Shaping a minibinder for a cupredoxin-like domain

A site built from β-strands and their flanking loops poses a mixed chemical problem. Backbone groups need hydrogen-bond partners, nonpolar side chains need cover, and charged side chains give up water only for something in return. The target here, a cupredoxin-like domain-containing protein from Ectothiorhodospiraceae, presents all three.

Target sequence: MNRSMMTLWLIPLLLTVGLTGSGCRHDQGASLPDRTLIVHVQNRTSETIPKVEIGYANVDTQQTTTILQLAPDKTRTITLNHEPGLGYSVEAHLADGNVLEICGGRHPESRVMREVITQESILSGIGKP

Starting minibinder, 81 residues: SEYAYFRYRDRDFSDDDLERLLRDAELFFGEPPPRRPRRYEEEYEREEGGRRRRIRVIYYGRYRFEEEFDDDFVTVYIYRR

Structure prediction before any mutation:
């Protein structure tokens, strides 16, 4: 077994770079409070989702978190070192080849967000602790 | 304060889109589908930066859908009640 490790590694790297998420940022300057977000990502489709990428930024960096093989009805919880006013991207690569996308983090009053992935869309809203 | 939103590229909002949104809203809020939904639409004008914008609001059962237009995207807010 052996190996072509190169192909697998290239795919993750390309997906990481593809989340430069700049389209989800709205404001930077004086509206950058130092806060941590909890994001619940839930698969509400009938199939395992091969990959969900979350792209986010803080004041100085652009970062990506990847969830692999998210089973039906499963929720994965991640923590972002992120300011709510900057937004974050969610990109879900479904088993049928469709790619769904949304900008999350539009509730500046909440530290807990919920991203619910369905067959046709990603719904973003406030989550529960 | 119970609301969700999603975004799609600027295009016409069809009855098929509404049906999909209702299924998605039920999944998000964990509610059963409405049995006899009443559909009702309103339009409002809102002034932003000296421009008037038409804001389309769709009521369907217990849900209220409010469209927000951006240059390249439409964001749909889903409010329950």
């Amino acid at each position: 077994m052996n190996r072509s490790m190169m192909t697998l590694w290239l795919i993750p790297l390309l997906l990481t770079v593809g989340l430069t998420g700049s389209g989800c940022r709205h404001d930077q300057g004086a509206s950058l409070p130092d806060r941590t977000l909890i994001v619940h990502v839930q698969n509400r489709t009938s199939e395992t989702i091969p990959k969900v990428e979350i792209g986010y930024a803080n004041v100085d960096t652009q970062q990506t978190t990847t969830i692999l093989q998210l089973a039906p009805d499963k929720t994965r919880t991640i923590t972002l070192n992120h300011e709510p006013g900057l937004g974050y991207s969610v990109e879900a690569h479904l088993a049928d080849g469709n790619v769904l996308e949304i900008c999350g983090g539009r509730h500046p009053e909440s530290r807990v967000m919920r991203e619910v992935i369905t067959q046709e869309s990603i719904l973003s809203g406030i989550g529960k602790p | 304060s119970e609301y969700a939103y999603f975004r799609y590229r600027d295009r016409d909002f069809s009855d098929d889109d509404l049906e999909r949104l209702l299924r998605d809203a039920e999944l998000f809020f964990g509610e059963p589908p409405p049995r006899r939904p009443r559909r009702y639409e309103e339009e409002y004008e809102r002034e932003e930066g000296g421009r008037r914008r038409r804001i389309r609001v769709i009521y369907y059962g217990r849900y209220r859908f409010e469209e927000e237009f951006d240059d390249d995207f439409v964001t749909v807010y889903i409010y329950r009640r």

All structures and outcomes below are computed, and none of these binders has been made or assayed.

The binder meets the site with its first strand, which includes Y3, Y5 and F6, and its first helix, which includes R20, D24, L27 and F28. Target residues are always labelled as such; all others are the binder's. Each mutant is made from and compared with the reference, the best design so far.

1. S1→M/L27→D edits a loop serine with no lasting target contact and a helix leucine that rests against target R44. The mutant ranks about the same, so the starting design remains the reference. M1 stays free, while D27 forms a salt bridge with target R44 and the binder shifts. The charge pair may only repay the cost of taking aspartate out of water.

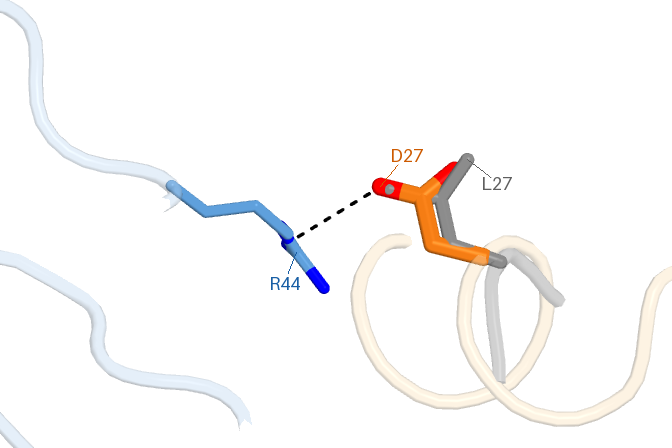
L27→D beside target R44, with the old binder overlaid on the new pose; old side chains are gray, new ones orange and target residues blue. Only one of the repeated predictions is pictured each time, with dashes for its possible hydrogen bonds; only those that persist from model to model count as bonds in the text.

2. A4→S/L27→D pairs the same replacement next to target R44 with an edit to a strand alanine that grazes target S124 and G125. This combination is computed to be unfavorable and is dropped. It cannot be placed reliably on the target. Since D27 is tolerated in mutant 1, suspicion falls on the serine, whose hydroxyl may lack a partner.

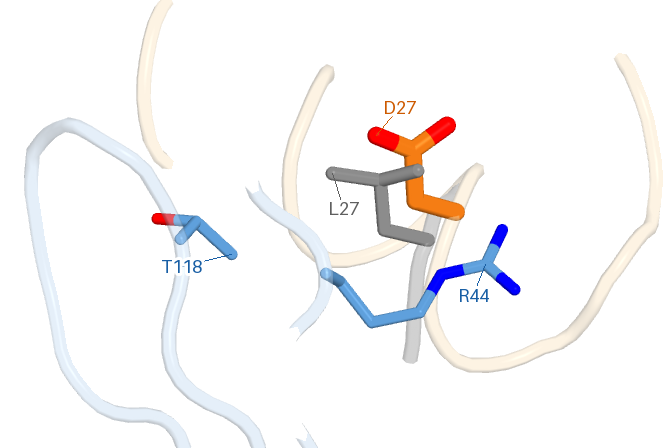
L27→D overlaid on the reference pose, near target R44 and T118.

3. S1→P/F6→A changes the free first residue and a strand phenylalanine lying against target L123. The mutant is predicted to bind more tightly and becomes the reference. P1 makes no lasting contact, and A6 only brushes target I102, S121, I122 and L123. However, R7 now meets target I102, and Y8 meets target S121. Removing the ring plausibly lets the strand settle closer, although neither edit is tested alone.

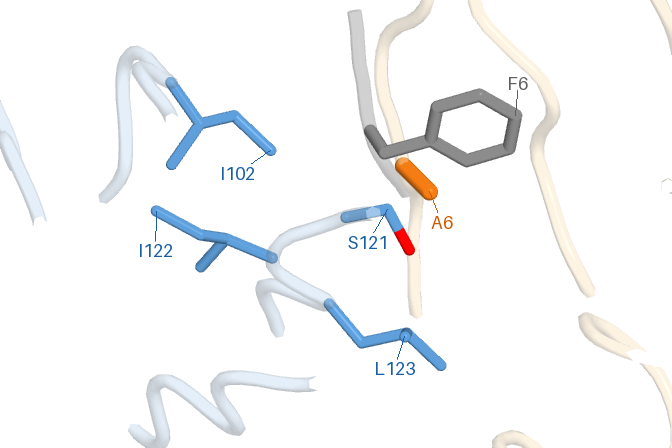
F6→A among target I102, S121, I122 and L123.

4. A6→Y/F28→Q replaces that lightly touching alanine and a helix phenylalanine that covers target R114, V116, L123, S124 and G125. The modelled interaction gets much weaker, and neither edit is kept. No dependable bound arrangement emerges. Crowding at the strand and a polar amide on a largely nonpolar patch could both contribute.

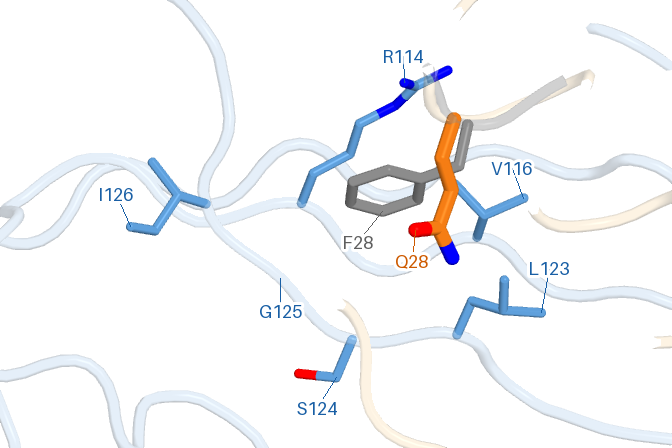
F28→Q overlaid on the reference pose, near target R114, V116 and L123.

5. A6→Q alone changes the alanine beside target I102 and L123. It ranks far worse, so A6 stays. With no reliable placement, there are no new contacts to interpret. Glutamine may force an amide into a tight space where its hydrogen bonds go unsatisfied.

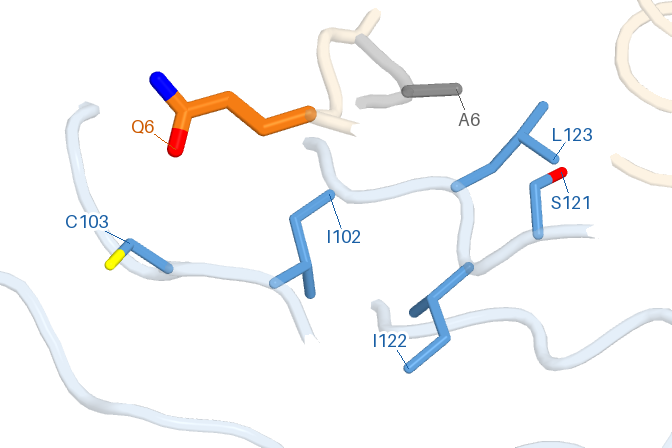
A6→Q overlaid on the reference pose, near target I102, I122 and L123.

6. Y5→T/F28→M removes the ring over target V116 and L123, along with a strand tyrosine that touches target I102 and H107 and hydrogen-bonds to target C103 and S124. Predicted binding is essentially unchanged, and the reference stands. T5 retains only the backbone hydrogen bond to target S124, while M28 covers much of the old patch. A new salt bridge from R9 to target E101 may offset the losses.

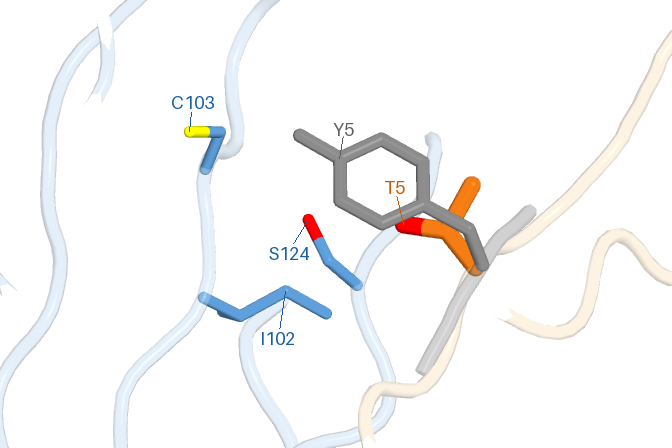
Y5→T near target I102, C103 and S124, with the old binder overlaid on the new pose.

7. F28→Y adds a hydroxyl to the ring spanning target R114, V116 and L123 through G125. The edit is computed to be about neutral and is not adopted. Y28 keeps the backbone hydrogen bond to target R114 and still lies against target R114, V116 and L123, though R7 leaves target I102. The shared ring apparently does most of the same work.

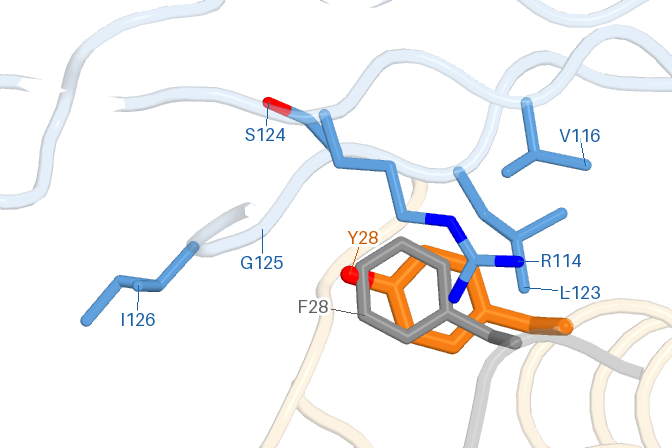
F28→Y beside target R114, V116 and L123 through I126.

8. D24→Y/F28→N edits neighboring turns of the helix, where D24 touches target T118 and L123 and F28 covers the adjoining patch. Much weaker binding is predicted, and the reference is retained. The binder finds no convincing position. Tyrosine may be too bulky here, or asparagine too short and polar, but the pair cannot separate these explanations.

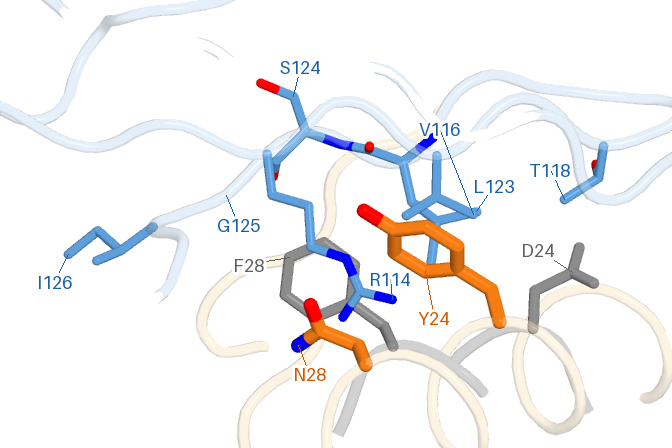
D24→Y/F28→N overlaid on the reference pose, near target R114, V116, T118 and L123.

9. Y8→K replaces a strand tyrosine that leans on target S121 and hydrogen-bonds to it. The edit is computed to be strongly unfavorable and is discarded. K8 finds no steady partner, and the binder shifts: Y3 leaves target H107, Y5 loses target I102 and its bond to target C103, and both meet target L123. Y8 therefore seems to help hold the whole strand in position.

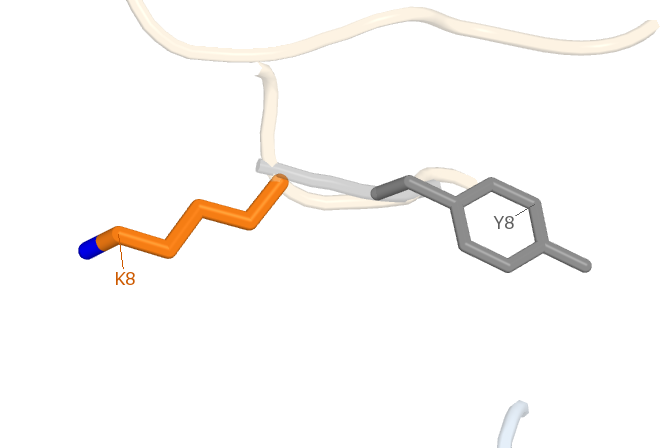
Y8→K, with the old binder overlaid on the new pose and no target residue near enough to draw.

10. A6→Y, this time alone, puts a ring where alanine skims target I102 and S121 through L123. The mutant ranks worse, leaving A6 in place. Y6 presses against target S121 and L123, but R7 and Y8 lose the packing gained in mutant 3, as though the ring props the strand away. The larger predicted loss in mutant 4 suggests that F28→Q does additional harm there.

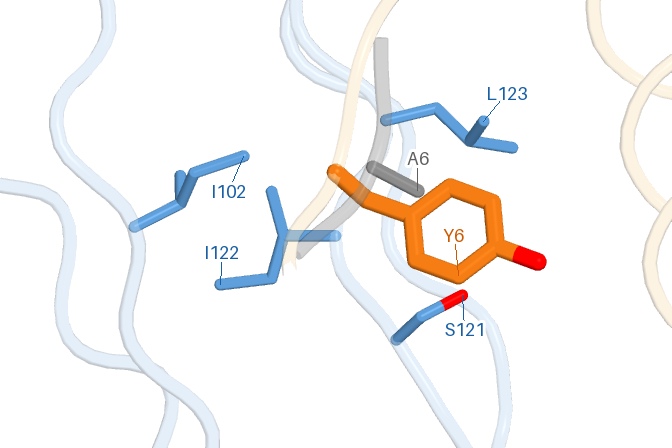
A6→Y among target I102, S121, I122 and L123.

11. A4→Q/D24→I alters the strand alanine near target S124 and G125 and the helix aspartate against target T118 and L123. The mutant is predicted to bind far more weakly and is set aside. No trustworthy complex is available to explain why. Glutamine could obstruct the pairing of the strands, or β-branched isoleucine could sit poorly in the helix.

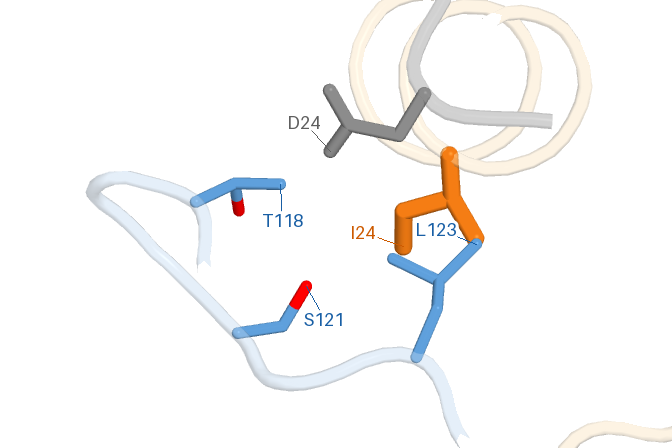
D24→I overlaid on the reference pose, near target T118, S121 and L123.

12. G49→D adds a charge at a loop position with no persistent target contact. The ranking hardly moves, and the reference keeps its glycine. D49 also stays clear of the target. The salt bridge between R20 and target E120 disappears, a change that the contacts do not explain.

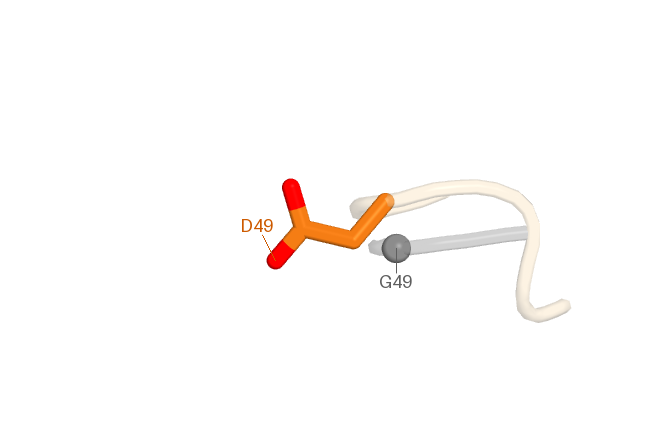
G49→D, with the old binder overlaid on the new pose and no target residue within drawing range.

13. D24→L exchanges the carboxylate against target T118 and L123 for a nonpolar side chain of similar shape. The modelled interaction gets stronger, making this the new reference. L24 sits against target L123 and L27 gains target T118, although R7 loses target I102 and F28 loses target S124. Leucine probably helps by covering a nonpolar surface without burying a charge, and it also suits a helix.

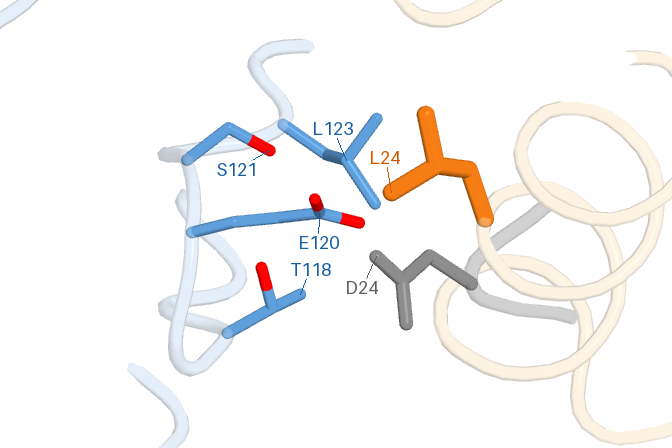
D24→L beside target T118, E120, S121 and L123.

14. F28→L trims the side chain covering target R114, V116, L123 and G125. Weaker binding is predicted, so F28 stays. L28 reaches only target R114 and L123 and lacks the backbone hydrogen bond, and new contacts along the binder's strand do not make up the difference. Leucine may lack the reach of an aromatic ring or of methionine.

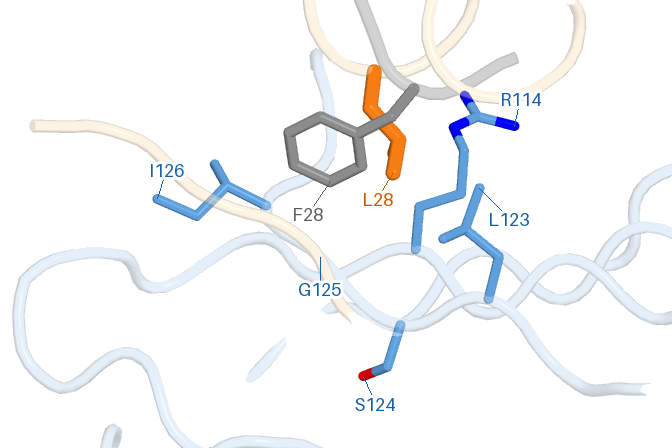
F28→L near target R114, L123 and G125, with the old binder overlaid on the new pose.

15. A6→M/R20→I replaces the small strand residue near target L123 and the helix arginine paired with target E120. This mutant ranks far worse and is not carried forward. In a shifted pose, M6 contacts target S121 and L123, while I20 has no steady partner. Both strand crowding and the missing salt bridge are plausible causes.

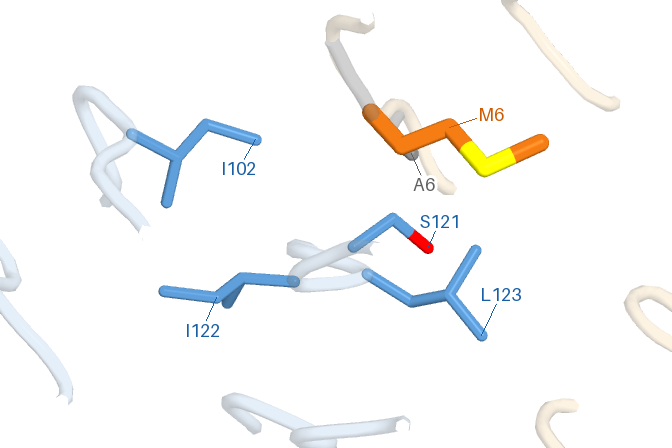
A6→M near target I102, S121 and L123, with the old binder overlaid on the new pose.

16. L27→H/F28→D edits adjacent helix residues. L27 touches target R44 and T118, and F28 covers the patch around target V116 and L123. The pair is computed to be highly unfavorable, and the reference holds. The bound position becomes uncertain. A carboxylate on that patch would probably be costly to bury, though histidine may share the blame.

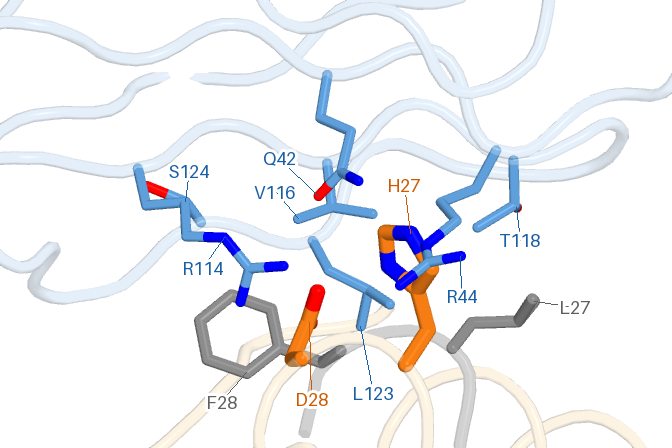
L27→H/F28→D overlaid on the reference pose, near target R44, R114, V116 and L123.

17. Y5→F/R20→V removes the hydroxyl from the tyrosine bonded to the backbone of target C103, and replaces the arginine paired with target E120. The modelled interaction weakens, so both edits are dropped. F5 keeps target I102 and the backbone pairing with target S124, but loses the bond to target C103. V20 merely grazes target T118, while R11 takes over the bridge to target E120. Either lost polar contact may matter, as may the looser contact at L27 and F28.

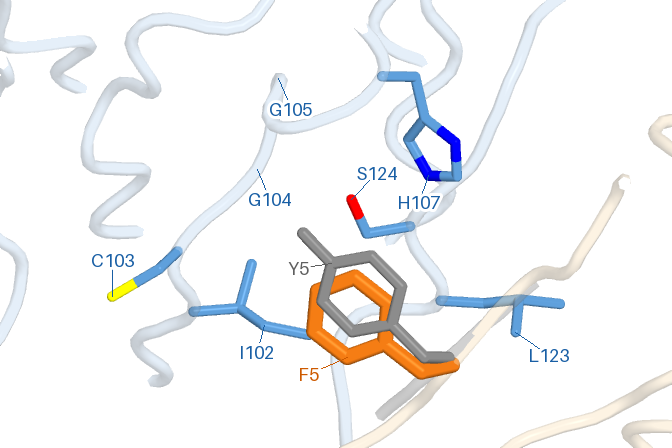
Y5→F beside target I102, C103, H107 and S124.

18. L27→E/G30→D puts acids in place of the leucine against target R44 and T118 and a loop glycine with no stable contact. The pair is computed to be favorable and joins the reference. E27 forms a salt bridge with target R44, and D30 forms another with target K128. Along the strand, Y3, A6 and R7 gain contacts with target R106, L123 and I102, respectively. Matching the basic loops likely helps, but neither edit can be credited alone.

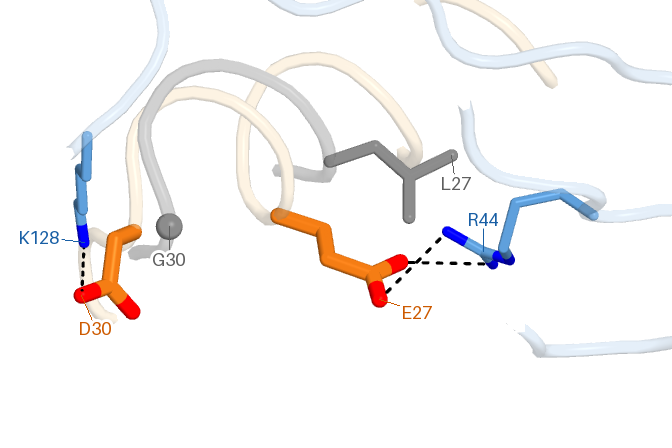
L27→E/G30→D with target R44 and K128, the old binder overlaid on the new pose.

19. E27→F swaps the glutamate paired with target R44 for an aromatic ring. Predicted binding stays about level, and E27 is retained. F27 lies against target Q42, R44 and V116, while R11 gains a salt bridge to target E120. These contacts appear to compensate for the lost charge pair.

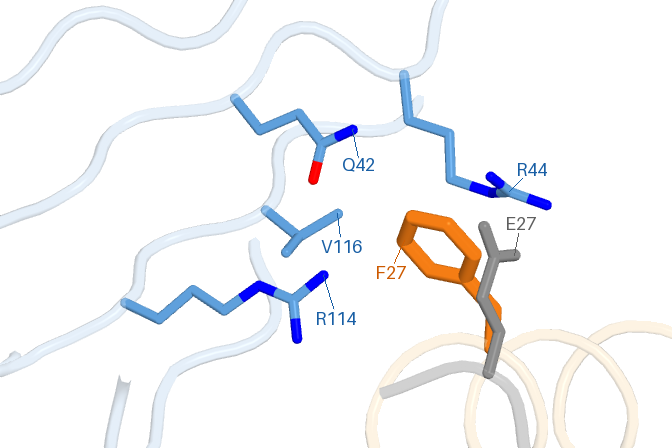
E27→F beside target Q42, R44, R114 and V116.

The best design overall is mutant 18, which carries S1→P/F6→A/D24→L/L27→E/G30→D. It ranks far better than the start, and its interface is predicted with confidence.

Final sequence: PEYAYARYRDRDFSDDDLERLLRLAEEFFDEPPPRRPRRYEEEYEREEGGRRRRIRVIYYGRYRFEEEFDDDFVTVYIYRR

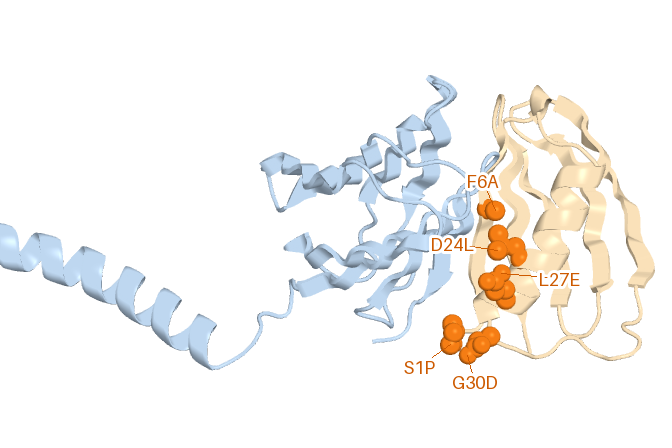
The final complex, with the target pale blue, the binder pale orange and side chains that differ from the start as orange spheres.

The predictions favor a binder strand that lies close along the target and pairs its backbone with target S124. Position 6 does best as alanine, probably because this leaves room for its neighbors to engage. Tyrosine at position 8 holds target S121, and tyrosine at position 5 reaches target I102 and C103, although threonine is tolerated there in one paired edit.

On the helix, the predictions favor leucine at position 24 against target L123, and phenylalanine or tyrosine at position 28 across target R114, V116 and L123. Around this core they favor complementary charges: R20 for target E120, E27 for target R44 and D30 for target K128. The separate value of each bridge is uncertain, and position 27 accepts a ring about as well as an acid.

The changes to avoid, according to these predictions, are larger side chains at position 6, lysine at position 8 and leucine at position 28. Short polar residues or glutamine at position 28, and replacements of A4 or R20, also fare poorly, though that evidence comes only from paired edits.